The starting design is a 120-residue nanobody modelled against a bacterial RNA pyrophosphohydrolase, with its CDR loops and part of its framework lying across a strand of the target. All structures here are predictions, and each effect on binding is computed from them rather than measured.

Target sequence: MMKFRPNVAAVILNQHGDKILMFHRVDGRRKGWQFPQGGVDPGETEEQAILRELNEEIGTNNVKILKQSSKRTRYQFPKAVLKRMQQKNRWRKYWGQEQRWFLIQLNQGTETLSLSNKGHKQEFDRFKWMRPKVGLRKVVRFKRKAYRKGLKRLGVI

Starting nanobody: EVQLVESGGGLVQPGGSLRLSCTTSTSIFSLNVLGWYRQAPGKQRELVASILDDGLLIYADSMKGRFTISRDNARNTVFLEMNNLTTEDTAVYYCNAIRLLRGGRFEDYWGQGTQVTVSS

Predicted starting complex, target first:
């Protein structure tokens, strides 16, 4: 049976509502831009998970949640990614991810973000405000359809 | 313009309870997010609880199940019930409302705040 890892993703809007904050993975290439995201731990609600992931990955959970998507999105991992993940015990059973999307506004400016946080592996090395179309073009291809669908469901595009 | 008026703050002993109210000048159905924030002296304003128009409830982890957000749509009122208060809960509590507009724009409204002081 194909299983999808429960996951949450954050789309962070600027004050004007016209740009989203994109984050570049530490081991990423030119298309290594993404949203903050992570798995839902046992006993956690999806909203608890996204707040925890924001605190771990970008150093703050001082945010407004503006909207959640009414439906989740799924994507499968490509074979190459799947092989790397199957070599890691915690990911061995998952064929892809199933994501709930959250529209977020930071309560403070990006100068308060921290990408290197104690006790947590650094996920991102930089961030940039981008128009949604620009951001989508910088995402790895196998995530792009799911990201586009998530943005549409949040009313960003 | 949406006006938000808080009430119910005051001085309370540790272990006590308070119920904050926030009345909106418009129908709650026209607002997409309603919430309570607090700001202690020298600290950043932080979320306490919020409720989205689809009914999603969001609570800050530090509440430990002590606070409950709710709303009365007929009275255009949002509540924060606070139980088992400690001195760390001393802050100005602010009502917040957000109206989502087309194209990703939004309007952000704040009340003037109500003081909650927990002191023995």

Residues are numbered sequentially along each chain, not by an antibody scheme. Binder V33, I98, L100 and F106 gather around target L66, while binder Y37, I98 and W110 flank target K64, which forms a salt bridge with binder D108. In CDR2, L52 rests on target K67, I58 on target I65, and D54 hydrogen-bonds to target Q68. Each candidate is made from and compared with the reference, the best design up to that point.

## L100F

What does L100F do in CDR3? It is predicted to be highly damaging. Leucine lies against target L66 and K67, whereas the phenylalanine candidate cannot be placed reliably. The ring may fit poorly, but there are no dependable contacts to confirm that.

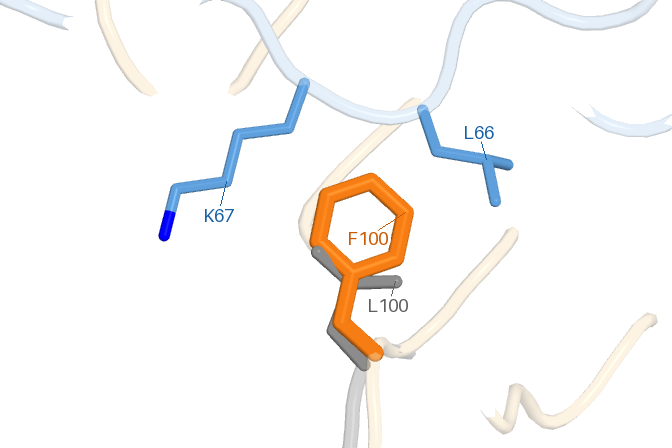
L100F laid onto the earlier pose, with the old side chain gray, the new one orange, and target L66 and K67 blue. Dashes in these pictures mark polar contacts in a single prediction; the text goes by what most predictions agree on, which may be fewer bonds.

## G104E

How does G104E fare in the same loop? The prediction is severe damage. Glycine only grazes target L13, G17 and G155, and with glutamate no convincing complex emerges. A charge plausibly suits this largely nonpolar patch badly.

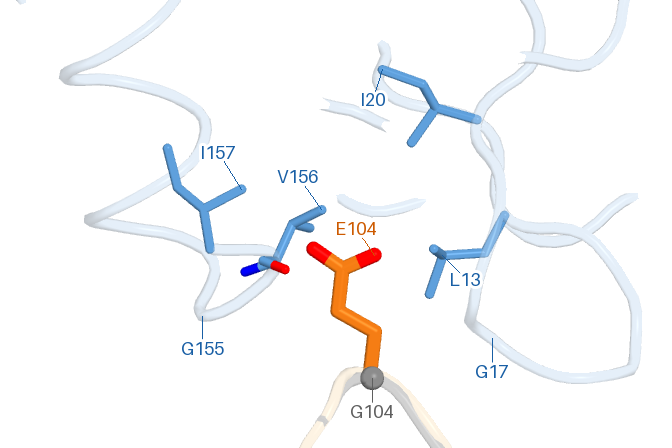
G104E laid onto the earlier pose, near target L13, G17, G155 and V156.

## I58V and G104M

What happens when I58V in CDR2 joins G104M in CDR3? The pair is predicted to be advantageous and becomes the reference. Valine keeps isoleucine's contact with target I65. Methionine settles against target L13 and V156, covering hydrophobic surface that glycine could not, although binder L100 loses target L66. The added packing is a plausible cause, but neither mutation is tested alone.

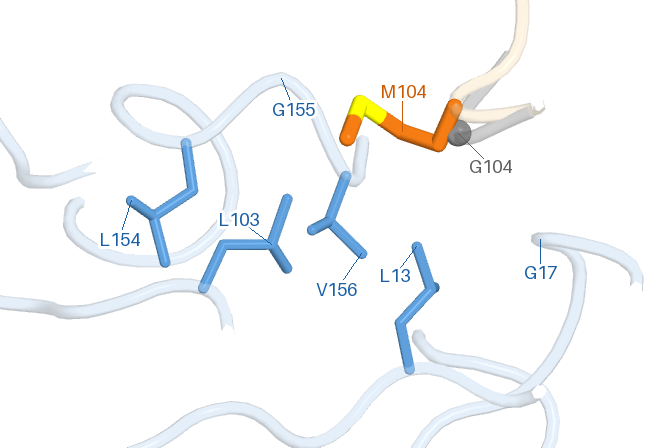
G104M with target L13, G17, G155 and V156.

## L52I

What follows from L52I in CDR2? This mutation is predicted to be very damaging. Leucine sits against target K67, while its isomer leaves the nanobody's placement uncertain. Branching nearer the backbone may spoil the fit even at equal size.

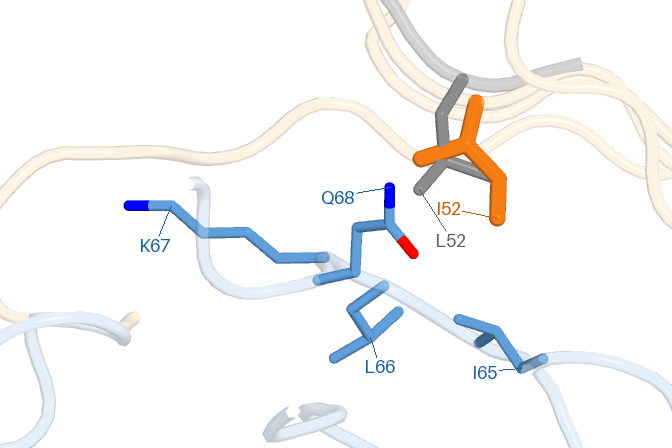
L52I beside target I65, L66, K67 and Q68.

## F106I

How does CDR3 respond to F106I? The candidate is predicted to be advantageous and is carried forward. Phenylalanine touches target L13 and Q105 in the reference. Isoleucine meets target Q15, L66 and Q105, and its backbone hydrogen-bonds to that of Q15. Binder L52 also gains target L66. The smaller hydrophobic group may let the backbones approach closely enough to pair.

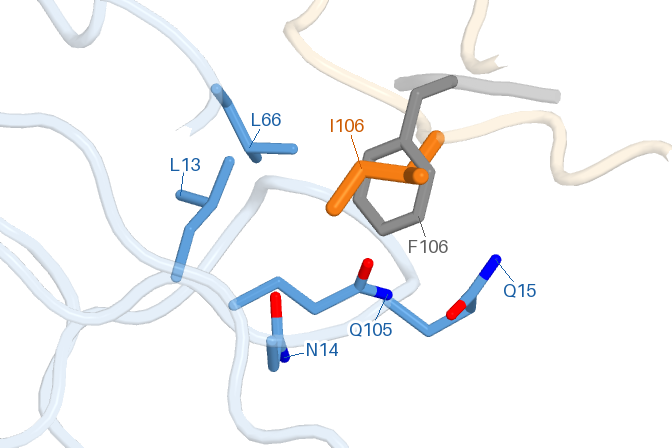
F106I among target L13, Q15, L66 and Q105.

## G103T

What is the effect of G103T in CDR3? It is predicted to be advantageous, giving a new reference. Both residues merely brush target H16 and G17, so contacts do not explain the gain. Replacing a flexible glycine might steady the loop.

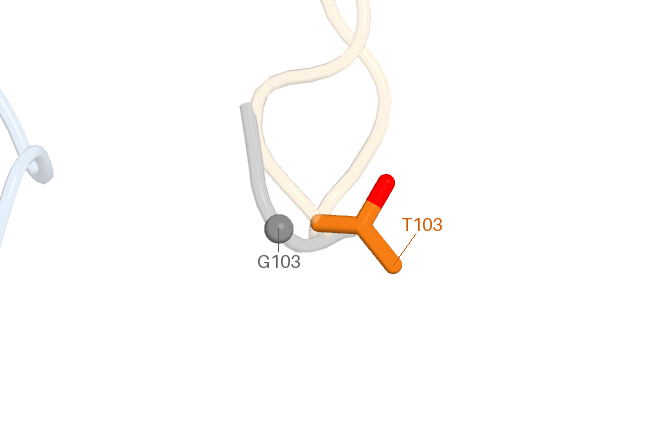
G103T, with no target residue close enough to be drawn.

## R105K

Does R105K in CDR3 make a difference? It is predicted to be tolerated, with little change, and the reference keeps arginine. Both side chains are long and positive, and both lean on target H16, which may make them interchangeable here.

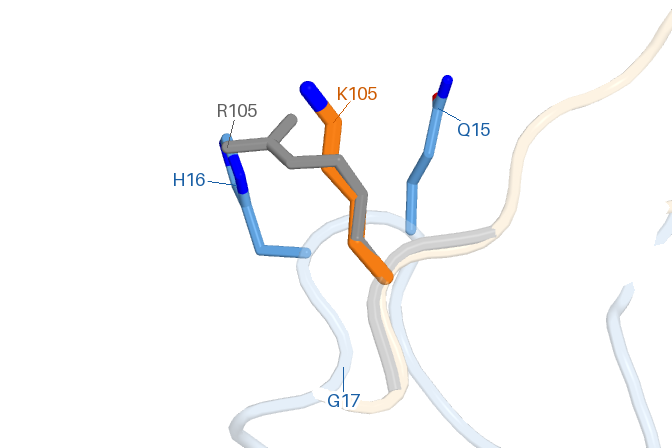
R105K next to target Q15, H16 and G17.

## V58M

What about V58M in CDR2? It is predicted to be damaging, so valine stays. Methionine retains target I65 and extends to E47 and L51 on a target helix. These contacts do not account for the setback, but they show that touching more of the target need not help.

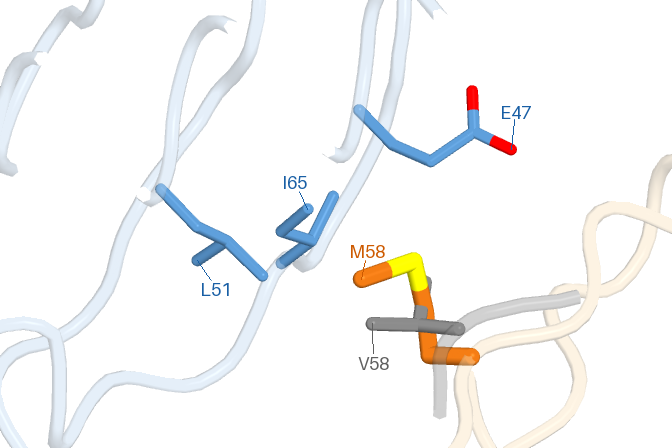
V58M with target E47, L51 and I65.

## I106Q

How does I106Q compare with the reference? The prediction is neutral, and isoleucine is retained. Glutamine gives up contact with target L13 but keeps the backbone pairing with Q15, and it hydrogen-bonds to target Q105 and the backbone of N14. Binder R105 and D108 also gain hydrogen bonds, to target H16 and Q105 respectively. The new bonds may only repay the lost packing and the cost of taking polar groups out of water.

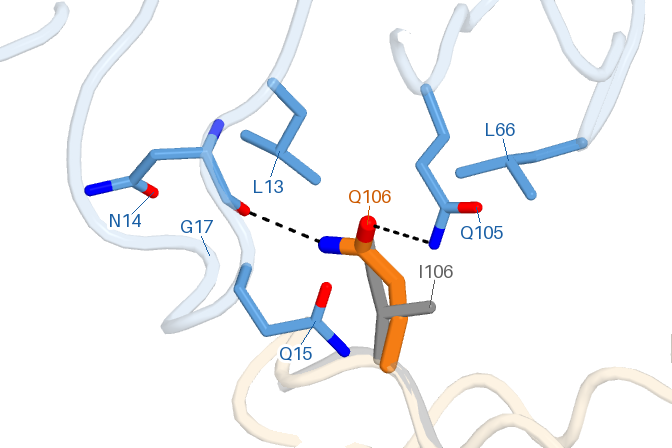
I106Q among target L13, N14, Q15, L66 and Q105.

## L52A

What comes of L52A in CDR2? A strongly damaging effect is predicted. Leucine now spans target I65, L66 and K67, whereas alanine holds no consistent contact. Nearby, binder D54 loses both its hydrogen bond and its packing with target Q68, suggesting that leucine helps seat the loop.

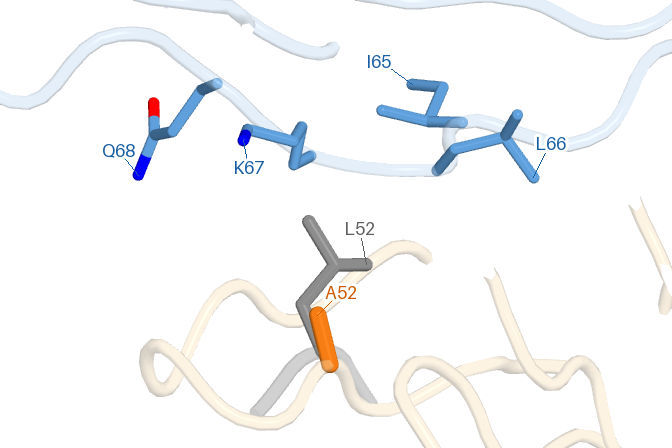
L52A opposite target I65, L66, K67 and Q68.

## L52M

And L52M at the same position? It is predicted to be damaging, though less so than alanine. Methionine reaches target I65 and K67 but misses L66, and binder D54 no longer rests against target Q68. An unbranched chain seems only a partial substitute for leucine's shape.

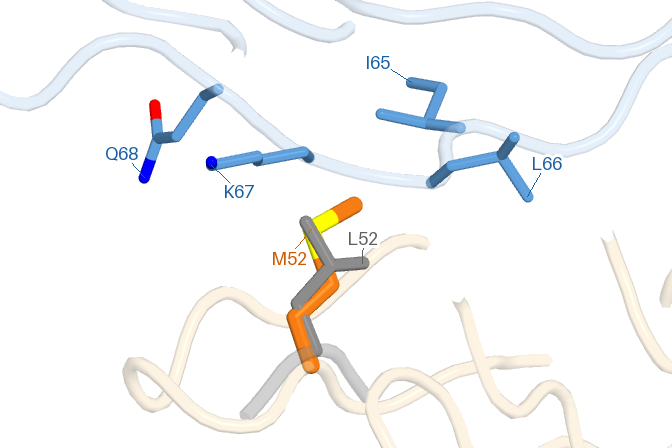
L52M alongside target I65, L66, K67 and Q68.

## L100H and I106N

What do L100H and I106N do together in CDR3? The combination is predicted to be damaging. Binder L100 only skims target L13 and L103, while histidine contacts target L66 and hydrogen-bonds to its backbone. Asparagine, however, loses isoleucine's close packing and the backbone bond to target Q15. Binder Y37 also parts from target K64, and binder L52 from target I65 and L66. The losses seem to outweigh the gain, though neither mutation can be blamed alone.

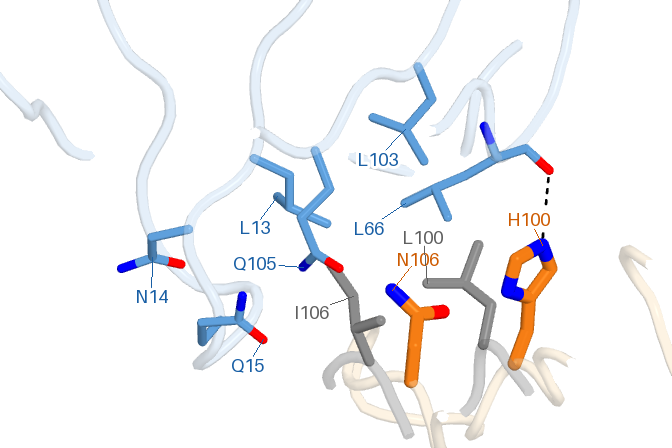
L100H and I106N with target L13, Q15, L66, L103 and Q105.

## L52W and M104F

How does a candidate carrying L52W and M104F fare? These mutations are predicted to be severely damaging. In the reference, leucine lies along the target strand and methionine covers target L13, G17, G155 and V156. With both aromatics, no trustworthy arrangement is found. Either rigid ring, or both, may be too bulky.

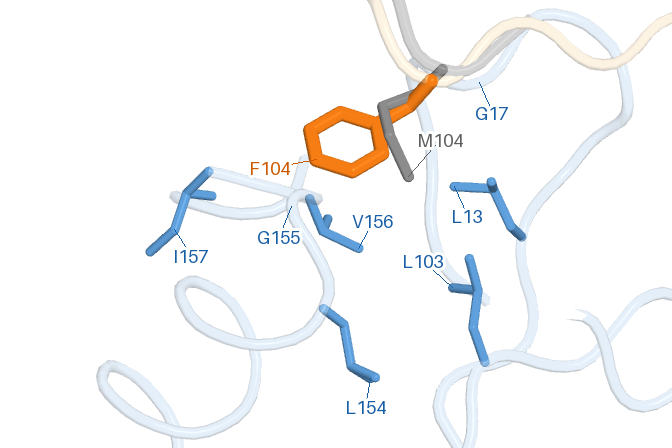
M104F laid onto the earlier pose, near target L13, G17, G155 and V156.

## I98T

What does I98T change in CDR3? It is predicted to be tolerated, without a clear gain, and is not adopted. Isoleucine touches target K64 and L66, while threonine drops L66 and adds a hydrogen bond to K64. Binder N96 also bonds to target K64, and binder R45 and L47 to target N62, while binder D54 loses packing with target Q68. The exchange appears roughly even.

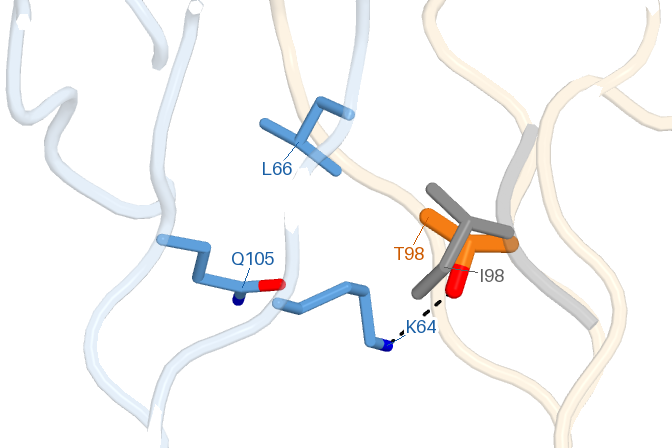
I98T beside target K64, L66 and Q105.

## M104K and I106V

Where does pairing M104K with I106V lead? The predicted effect is very damaging. Lysine loses methionine's contacts with target L13 and V156 and brings a positive charge near target K67. Valine retains only target Q105, without the backbone bond to Q15, and binder L52 loses target I65. Repulsion and poorer packing could both contribute, but their shares cannot be separated.

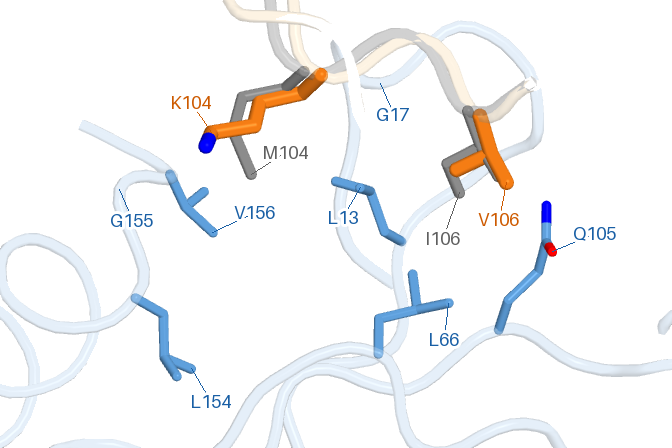
M104K and I106V with target L13, G17, L66, Q105 and V156.

## T103V

What results from T103V in CDR3? It is predicted to be damaging. Like threonine, valine scarcely reaches target H16 and G17. Elsewhere, binder L100 regains target L66, but binder R105 and I106 lose their packing with target H16 and Q15 respectively. Since the two side chains are similar in shape, threonine's hydroxyl may matter to how the loop sits.

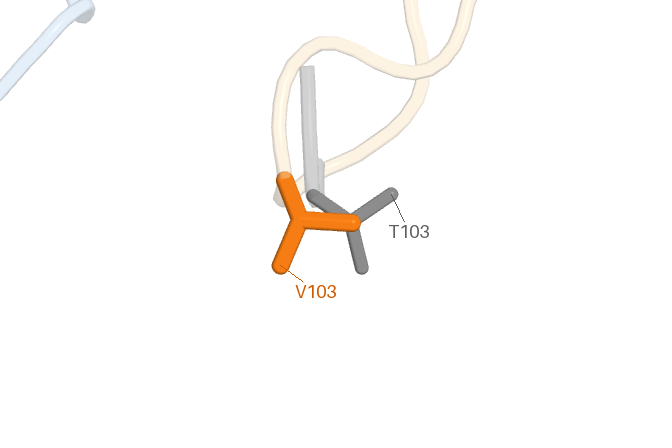
T103V, with no target residue near enough to show.

## The resulting design

Which design comes out best? It is the candidate combining I58V, G103T, G104M and F106I, predicted to be far better than the start and modelled with a confident interface.

Final nanobody: EVQLVESGGGLVQPGGSLRLSCTTSTSIFSLNVLGWYRQAPGKQRELVASILDDGLLVYADSMKGRFTISRDNARNTVFLEMNNLTTEDTAVYYCNAIRLLRTMRIEDYWGQGTQVTVSS

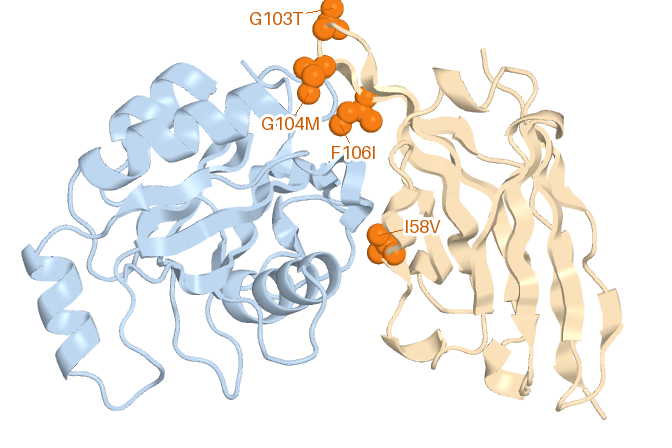
The whole final complex, with the target pale blue, the binder pale orange and the side chains that differ from the start as orange spheres.

## What the target wants

What should a binder offer this surface? The predictions favor hydrophobic cover along the target strand from K64 to Q68. Binder L52 is the most demanding position tested, with V58 on target I65 and V33 and I98 on target L66. Polar links flank this cover, from binder D108 to target K64 and from binder D54 to target Q68, though neither is tested by mutation.

In CDR3, the favored designs have methionine at 104 against target L13 and V156, threonine at 103, and a residue at 106 that pairs its backbone with target Q15, as isoleucine and glutamine both do. Threonine at 98 and lysine at 105 are acceptable alternatives.

The predictions argue against replacing binder L52, putting a charge at 104, or using phenylalanine at 100, methionine at 58 or valine at 103. They also give little reward for extra hydrogen bonds when hydrophobic packing is lost in exchange.